Side-chain swaps in a nanobody against a blue copper protein

The target is a blue (type 1) copper domain-containing protein from Gemmatimonadota.

Target sequence: MRTIRHSAVLGALLLAAACGGGEPKEAAKPEQAAQPAATGAVIEVIATTDDKGNYFEPKEITAKPGDVLRFKLVTGVHNVDFLPDSNPGKTGLPPASAFLQLPGQTIDIPLTFGEGDFYFQCDPHALLGMKGKVHVKK

Starting nanobody, numbered sequentially along the chain: QVQLQESGGGLVQAGGSLRLSCAASGTFSGISLMGWYRQAPGKERELVAGITRSGRTFYADSVKSRFTISRDNAKNTVYLQMNSLKPEDTAVYYCAARDARTGDLDYWGQGTQVTVSS

In silico complex, binder last:
């Protein structure tokens, strides 16, 4: 199986070097250390605009629970939305993301909402074909 | 099957207003996403505005603050209020919708012409 490569955690973690003293504040971020959910592989999905239009690549992804989809902007302005009305019966889906606007920006979506087939889209471009699916299976 | 019928297009002077309507009919369980798209001569079809079933909206930058999309879920109808119209808004305006059950099927209206004279 997959060991976690992301220190998502970490970042958080080793600041415990908080010098023995005490941690003044640990508040803002729900530290993921208590959740083993995001320990899988990172699967990159580009979001882009070119002569072929607006699209995600790959458009169809197979992944395992705990993998992370990393949406990376190449060109254009795009977001990622697991629109609930297009995922009937699914729960725990992430909210629509903010728009990625600078080349190289990413958003990570940990696949922690169960097995199944999930639809995602770029909101302004979905009806122009910018959409994809991820199949989450063990 | 879903059919979409646009109405409300026409000729208007720059600075004027129009309201487009698009009614969905036919066999469907619900419409997850509706939107307005436009195509000017020689250009590709582009987003104008969209609205989800829950009422969340998104707009092209070029029409933000001037156009307002709204939706009446009971009537399966989407509206586009277009204010402060400019000659560059001249295009065929298309309504589009996605049926929540069918997943991949998107439906398009036949379009309505909007012409903004200077």
């Amino acid at each position: 199986m997959r060991t976690i490569r992301h220190s998502a955690v970490l970042g958080a973690l080793l600041l415990a070097a908080a010098c023995g003293g005490g941690e003044p504040k640990e508040a803002a971020k729900p530290e993921q250390a208590a959740q083993p959910a995001a320990t899988g592989a990172v699967i990159e999905v580009i979001a882009t605009t070119d002569d072929k239009g607006n699209y995600f690549e790959p458009k169809e992804i197979t992944a395992k629970p705990g993998d992370v989809l990393r949406f990376k902007l190449v060109t254009g302005v795009h977001n990622v939305d697991f629109l609930p009305d297009s995922n009937p019966g699914k729960t725990g889906l992430p909210p629509a993301s903010a728009f990625l606007q600078l080349p190289g920006q990413t958003i990570d979506i940990p696949l922690t909402f169960g097995e199944g087939d999930f639809y995602f889209q770029c909101d302004p471009h979905a009806l122009l074909g910018m959409k994809g699916k991820v199949h989450v299976k063990k | 099957q879903v059919q979409l019928q646009e109405s409300g297009g026409g000729l208007v002077q720059a600075g004027g207003s129009l309201r487009l309507s698009c009614a969905a009919s036919g066999t469907f369980s619900g419409i997850s996403l509706m939107g307005w798209y436009r195509q000017a001569p020689g250009k590709e079809r582009e987003l104008v505005a969209g609205i989800t079933r829950s009422g969340r909206t998104f707009y092209a930058d070029s029409v933000k603050s001037r156009f307002t999309i709204s939706r009446d879920n009971a009537k399966n109808t989407v509206y586009l209020q277009m204010n402060s119209l400019k000659p560059e808004d001249t295009a065929v305006y298309y309504c589009a919708a996605r049926d929540a059950r069918t997943g991949d099927l998107d439906y398009w209206g036949q379009g309505t012409q909007v012409t903004v004279s200077s």

All structures and changes in binding here come from prediction, not measurement.

Trial 1, G103->V in CDR3, gives a predicted gain. Glycine only grazes the target's K131, whereas valine rests against target residues S86 and Y119 and hydrogen-bonds to K131 through the backbone. A small nonpolar side chain probably covers surface that glycine leaves bare. This design becomes the template for the next swap.

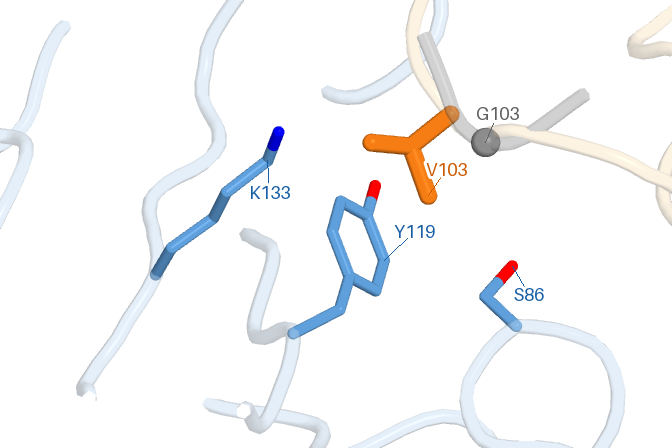
G103->V beside target S86, Y119 and K133, with the old side chain gray, the new one orange and target residues blue. Here and below, any dashes link polar atoms that lie close in one sampled model; a bond that most other predictions lack is treated as absent in the text.

In trial 2, S54->T + F58->L in CDR2, predicted affinity falls sharply. Position 54 only brushes the target's D85 either way, and leucine meets target D123 and P124 as phenylalanine does, but the binder settles differently. The contacts do not explain the loss or assign it to either swap. The template stays.

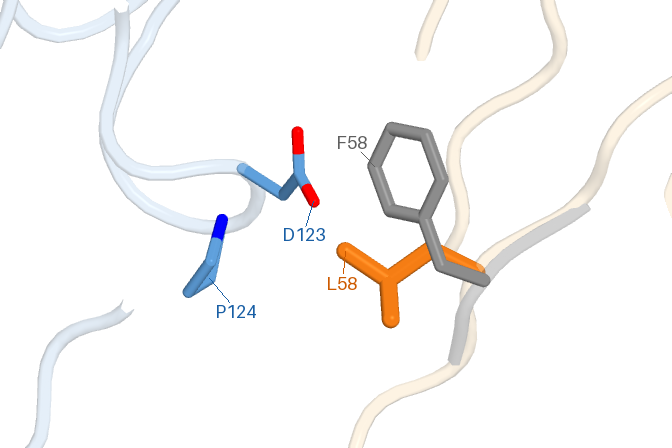
F58->L near target D123 and P124, with the old binder laid onto the new pose.

Trial 3, D106->E in CDR3, leaves predicted affinity about level. Both acids lie against the target's L127 and form a salt bridge with its K131, so that pairing seems to tolerate an extra methylene. The template keeps D106.

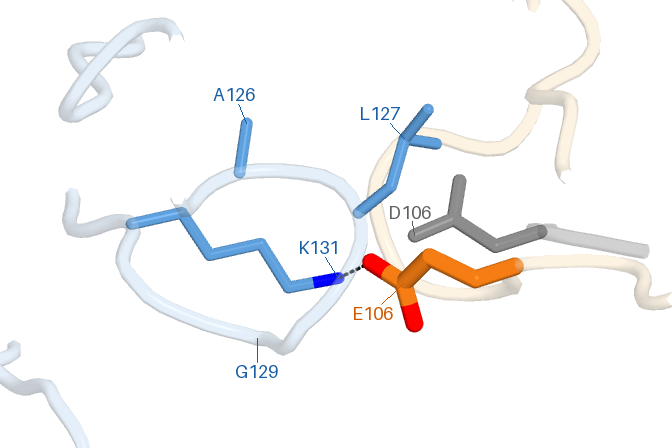
D106->E among target A126, L127, G129 and K131.

Trial 4, A96->L at the base of CDR3, is predicted to weaken binding greatly. Alanine sits against the target's L127, and with leucine the complex cannot be modelled reliably. There may be room here for little more than a methyl group. A96 stays.

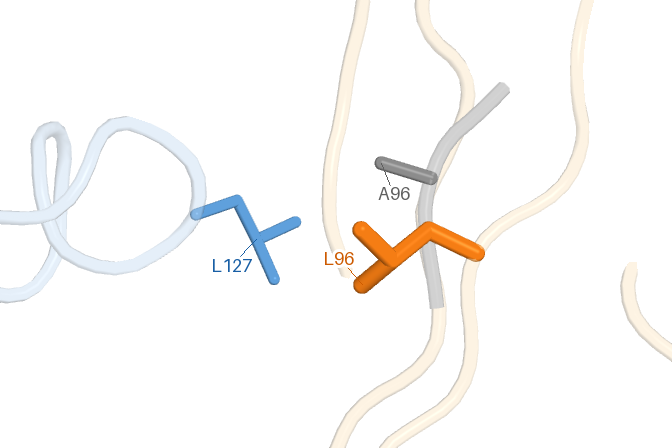
A96->L next to target L127.

Trial 5, S32->F + G35->A in CDR1, brings a large predicted loss. In the template, S32 touches the target's D85 and G35 just reaches its L127. The variant has no dependable placement on the target. Both swaps add bulk, so crowding is plausible, but either could be responsible. Neither is kept.

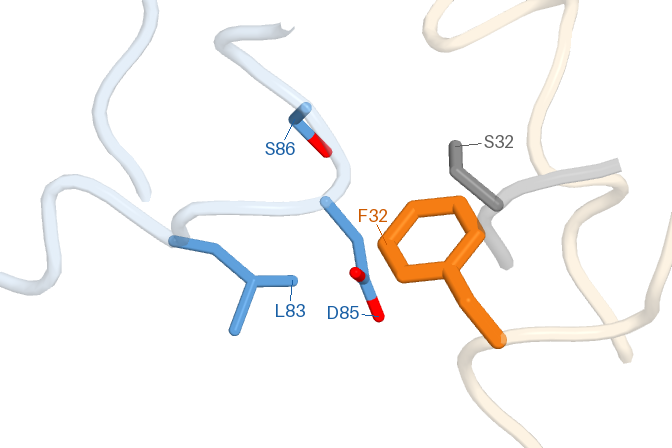
S32->F near target L83, D85 and S86.

With A96->L + D104->K in trial 6, predicted affinity decreases steeply. The modelled binding mode is again uncertain. Lysine replaces a CDR3 acid that pairs with the target's K133 and could repel it, but A96->L alone already causes a large loss, so the cost of reversing the charge is unknown. The template is unchanged.

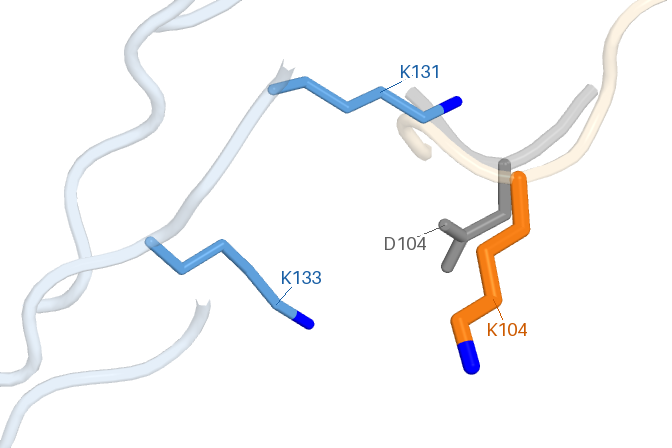
D104->K near target K131 and K133.

Trial 7, R98->Y + D106->Y in CDR3, produces a large predicted loss. R98 hydrogen-bonds to the target's Y119 and Q121, while D106 contacts its L127 and pairs with its K131. The tyrosines yield no trustworthy complex. Ring bulk or the missing salt bridge might be the cause, and both swaps are dropped.

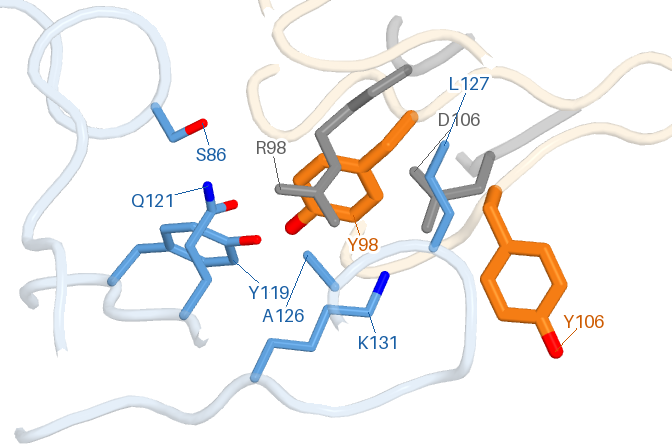
R98->Y + D106->Y amid target S86, Y119, Q121, A126, L127 and K131.

In trial 8, L33->Y in CDR1, predicted affinity falls a long way. Leucine contacts the target's L127, while tyrosine reaches its D123 and P124 and hydrogen-bonds to the D123 backbone. The binder moves, parting its T52 from target L83, A96 from target L127 and V103 from its hydrogen bond with target K131. The new contacts apparently cannot repay that disruption, and L33 stays.

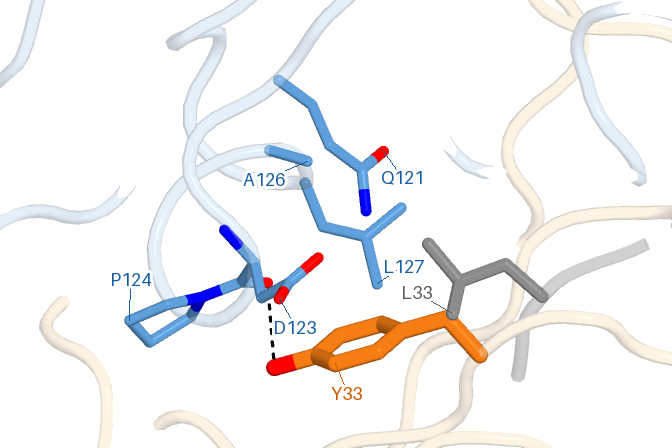
L33->Y among target Q121, D123, P124, A126 and L127.

Trial 9, S32->N + R56->S, is predicted to weaken binding substantially. Asparagine hydrogen-bonds to the target's S86, but serine in CDR2 cannot replace the arginine's salt bridges with target D81 and D123, and the binder repositions. Leaving those acids unpartnered is the likelier cause, though the swaps are not tested apart. Both are discarded.

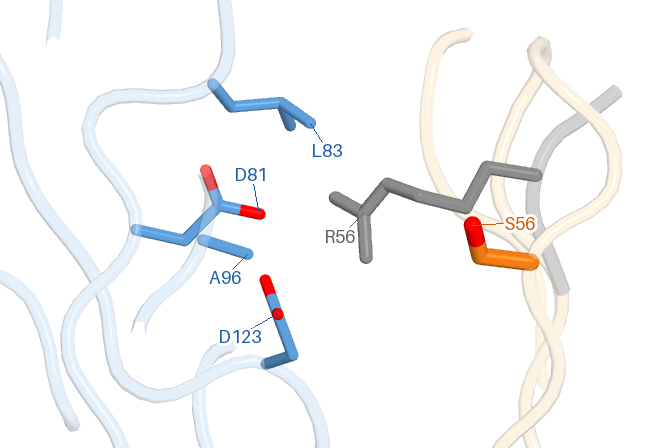
R56->S near target D81, L83, A96 and D123.

Trial 10, L33->I, gives a large predicted loss. Isoleucine still meets the target's L127, yet the binder's W108 loses target L127 and L128, and its T52 loses target L83. Together with the tyrosine result, this suggests that leucine's shape matters for seating the surrounding interface. The template retains it.

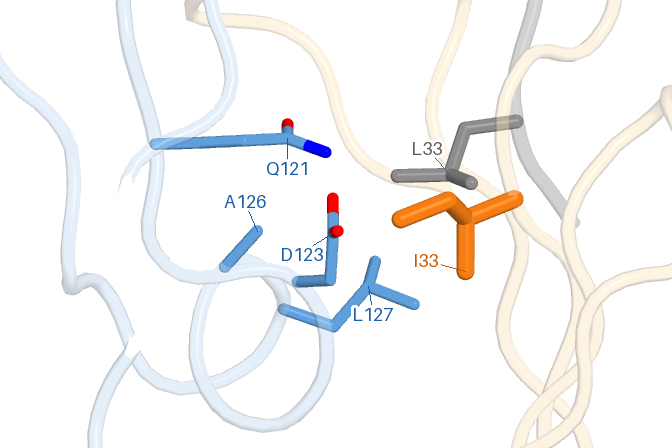
L33->I beside target Q121, D123, A126 and L127.

For V103->E in trial 11, predicted affinity decreases. Glutamate forms a salt bridge with the target's K133 but gives up valine's contacts with target S86 and Y119 and the backbone hydrogen bond to K131. A surface charge pair, competing with water, is probably worth less than that close fit. V103 stays.

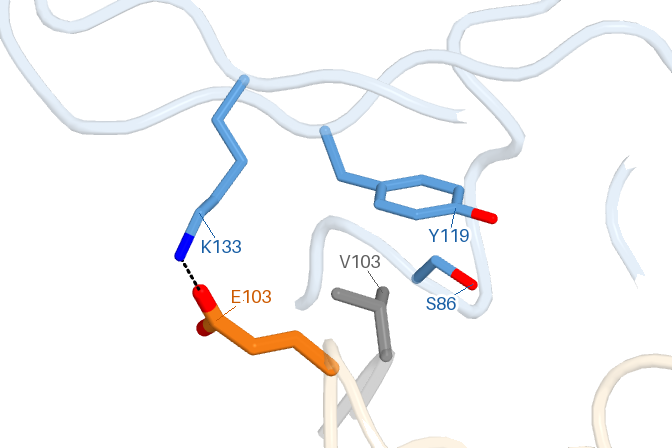
V103->E near target S86, Y119 and K133.

In trial 12, R98->L, predicted affinity rises. Arginine hydrogen-bonds to the target's Y119 and Q121 but holds its charge near the like-charged K131. Leucine simply lies against Y119, and the binder's S32 picks up a hydrogen bond to target S86. Nonpolar contact with the ring may suit this spot better than arginine's bulky charged tip. This design is the new template.

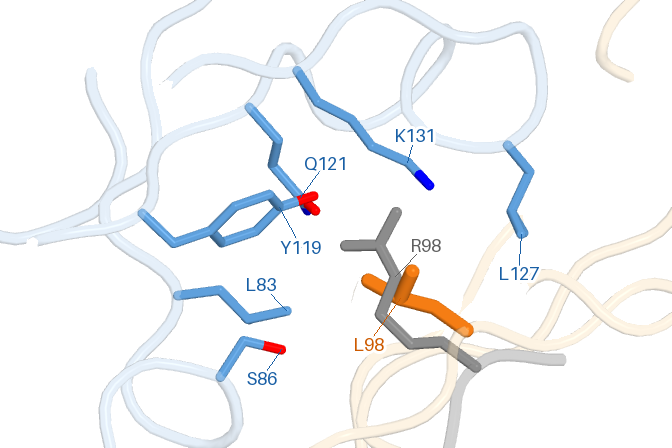
R98->L among target L83, S86, Y119, Q121, L127 and K131, with the old binder laid onto the new pose.

Trial 13, T52->F in CDR2, makes no real difference to predicted affinity. Phenylalanine keeps threonine's contact with the target's L83 and extends to its D123. Meanwhile the binder's L98 trades target Y119 for L127, A100 reaches target D85, and S32 loses its hydrogen bond. These changes seem to cancel, and the template keeps T52.

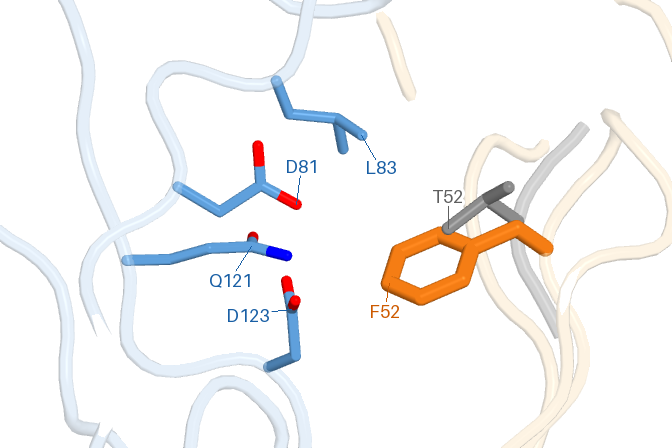
T52->F beside target D81, L83, Q121 and D123.

Trial 14, R53->Q + V103->L, lowers predicted affinity greatly. In CDR2, glutamine makes a backbone hydrogen bond with the target's D85, which arginine lies against. Leucine leaves target Y119 for K59, E60 and K131 through K133. In the altered arrangement, the binder's F58, D104 and D106 lose target P124, K133 and L127, respectively. Leucine may outgrow valine's niche, but removing a positive charge near D85 could also contribute. Neither swap is kept.

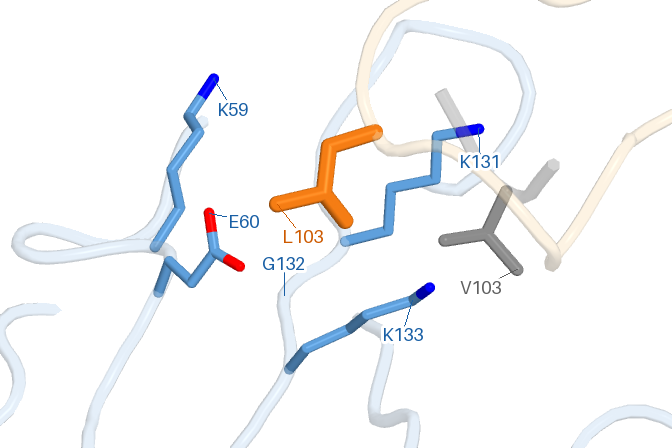
V103->L by target K59, E60, K131, G132 and K133, with the old binder laid onto the new pose.

Trial 15, T52->F + F58->I, is predicted to strengthen binding. F52 again spans the target's L83 and D123, while I58 keeps D123 and lets go of P124. The binder's L98 moves from target Y119 to L127, and its S32 hydrogen bond and D104 salt bridge disappear. Since T52->F alone is neutral, F58->I makes the difference in this setting. Perhaps a smaller neighbor accommodates the new ring, although the contacts do not show why. Both swaps enter the template.

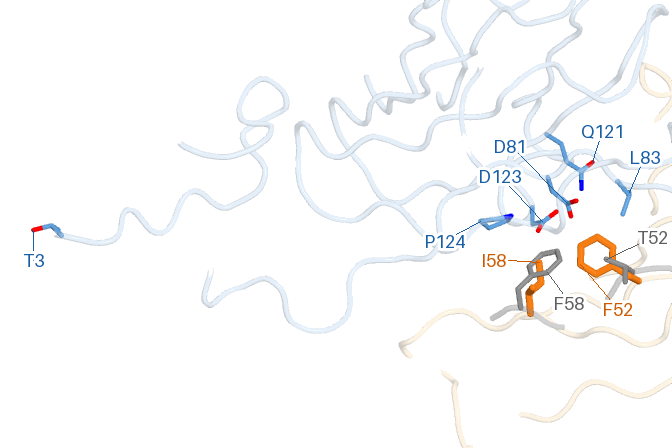
T52->F + F58->I near target T3, D81, L83, Q121, D123 and P124.

With F52->I + L98->K in trial 16, predicted affinity drops steeply. Isoleucine holds the target's L83 but no longer reaches its D123. Lysine keeps leucine's contact with target L127, adds Y119 and hydrogen-bonds to S86. The missing ring or the added charge could be responsible, and this pair alone cannot separate them. The template stays.

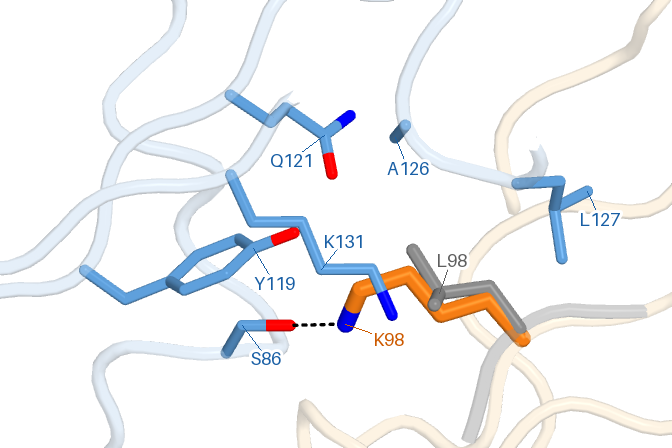
L98->K among target S86, Y119, Q121, A126, L127 and K131.

In trial 17, M34->T + L98->K, predicted affinity increases. Neither residue at CDR1 position 34 has a lasting contact with the target, so any effect there is probably indirect. K98 again touches target Y119 and L127 and hydrogen-bonds to S86, as suits a long hydrocarbon stem with a polar tip. A positive charge is evidently tolerated here, which points to F52->I as the likelier problem in trial 16, although M34->T also differs between them. Neither swap earns sole credit, and both are carried forward.

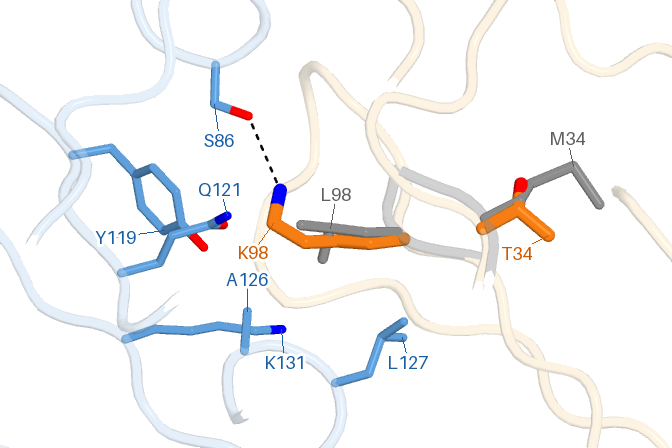
M34->T + L98->K, shown with target S86, Y119, Q121, A126, L127 and K131.

The design from trial 17 is the best overall, with a large predicted gain over the start and a confidently modelled interface. Its net swaps are M34->T + T52->F + F58->I + R98->K + G103->V.

Final sequence: QVQLQESGGGLVQAGGSLRLSCAASGTFSGISLTGWYRQAPGKERELVAGIFRSGRTIYADSVKSRFTISRDNAKNTVYLQMNSLKPEDTAVYYCAAKDARTVDLDYWGQGTQVTVSS

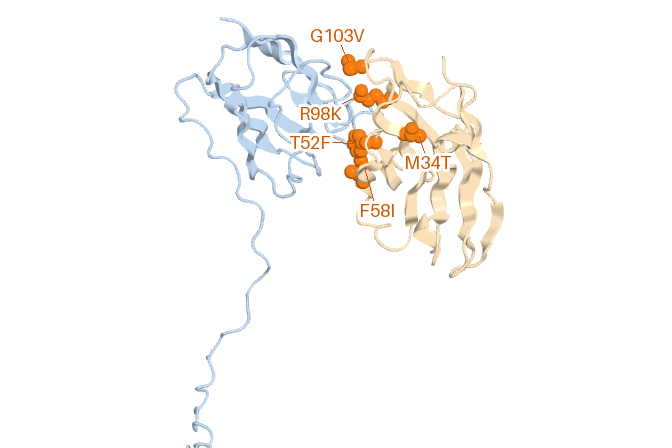
The whole final complex, with the target pale blue, the binder pale orange and side chains that differ from the start as orange spheres.

The predictions favor a close nonpolar fit around the target's loop residues L127 and L128, supplied mainly by the binder's L33 and A96 and framework Y37 and W108. Position 33 does best as leucine and position 96 as the small alanine. At the target's acidic patch, they favor keeping binder R56 paired with D81 and D123, with F52 across target L83 and D123 and I58 alongside. Binder R53 remains against target D85, and L47 against target P124.

Near the target's Y119, the predictions favor a compact valine at binder position 103 and leucine or lysine at 98, the lysine tested only alongside other swaps. Either acid at 106 serves to pair with target K131. They disfavor enlarging A96, reshaping L33 and trading the fit of V103 for a salt bridge. Evidence from paired swaps also cautions against removing R56, shrinking F52 beside I58, or placing tyrosines at both 98 and 106.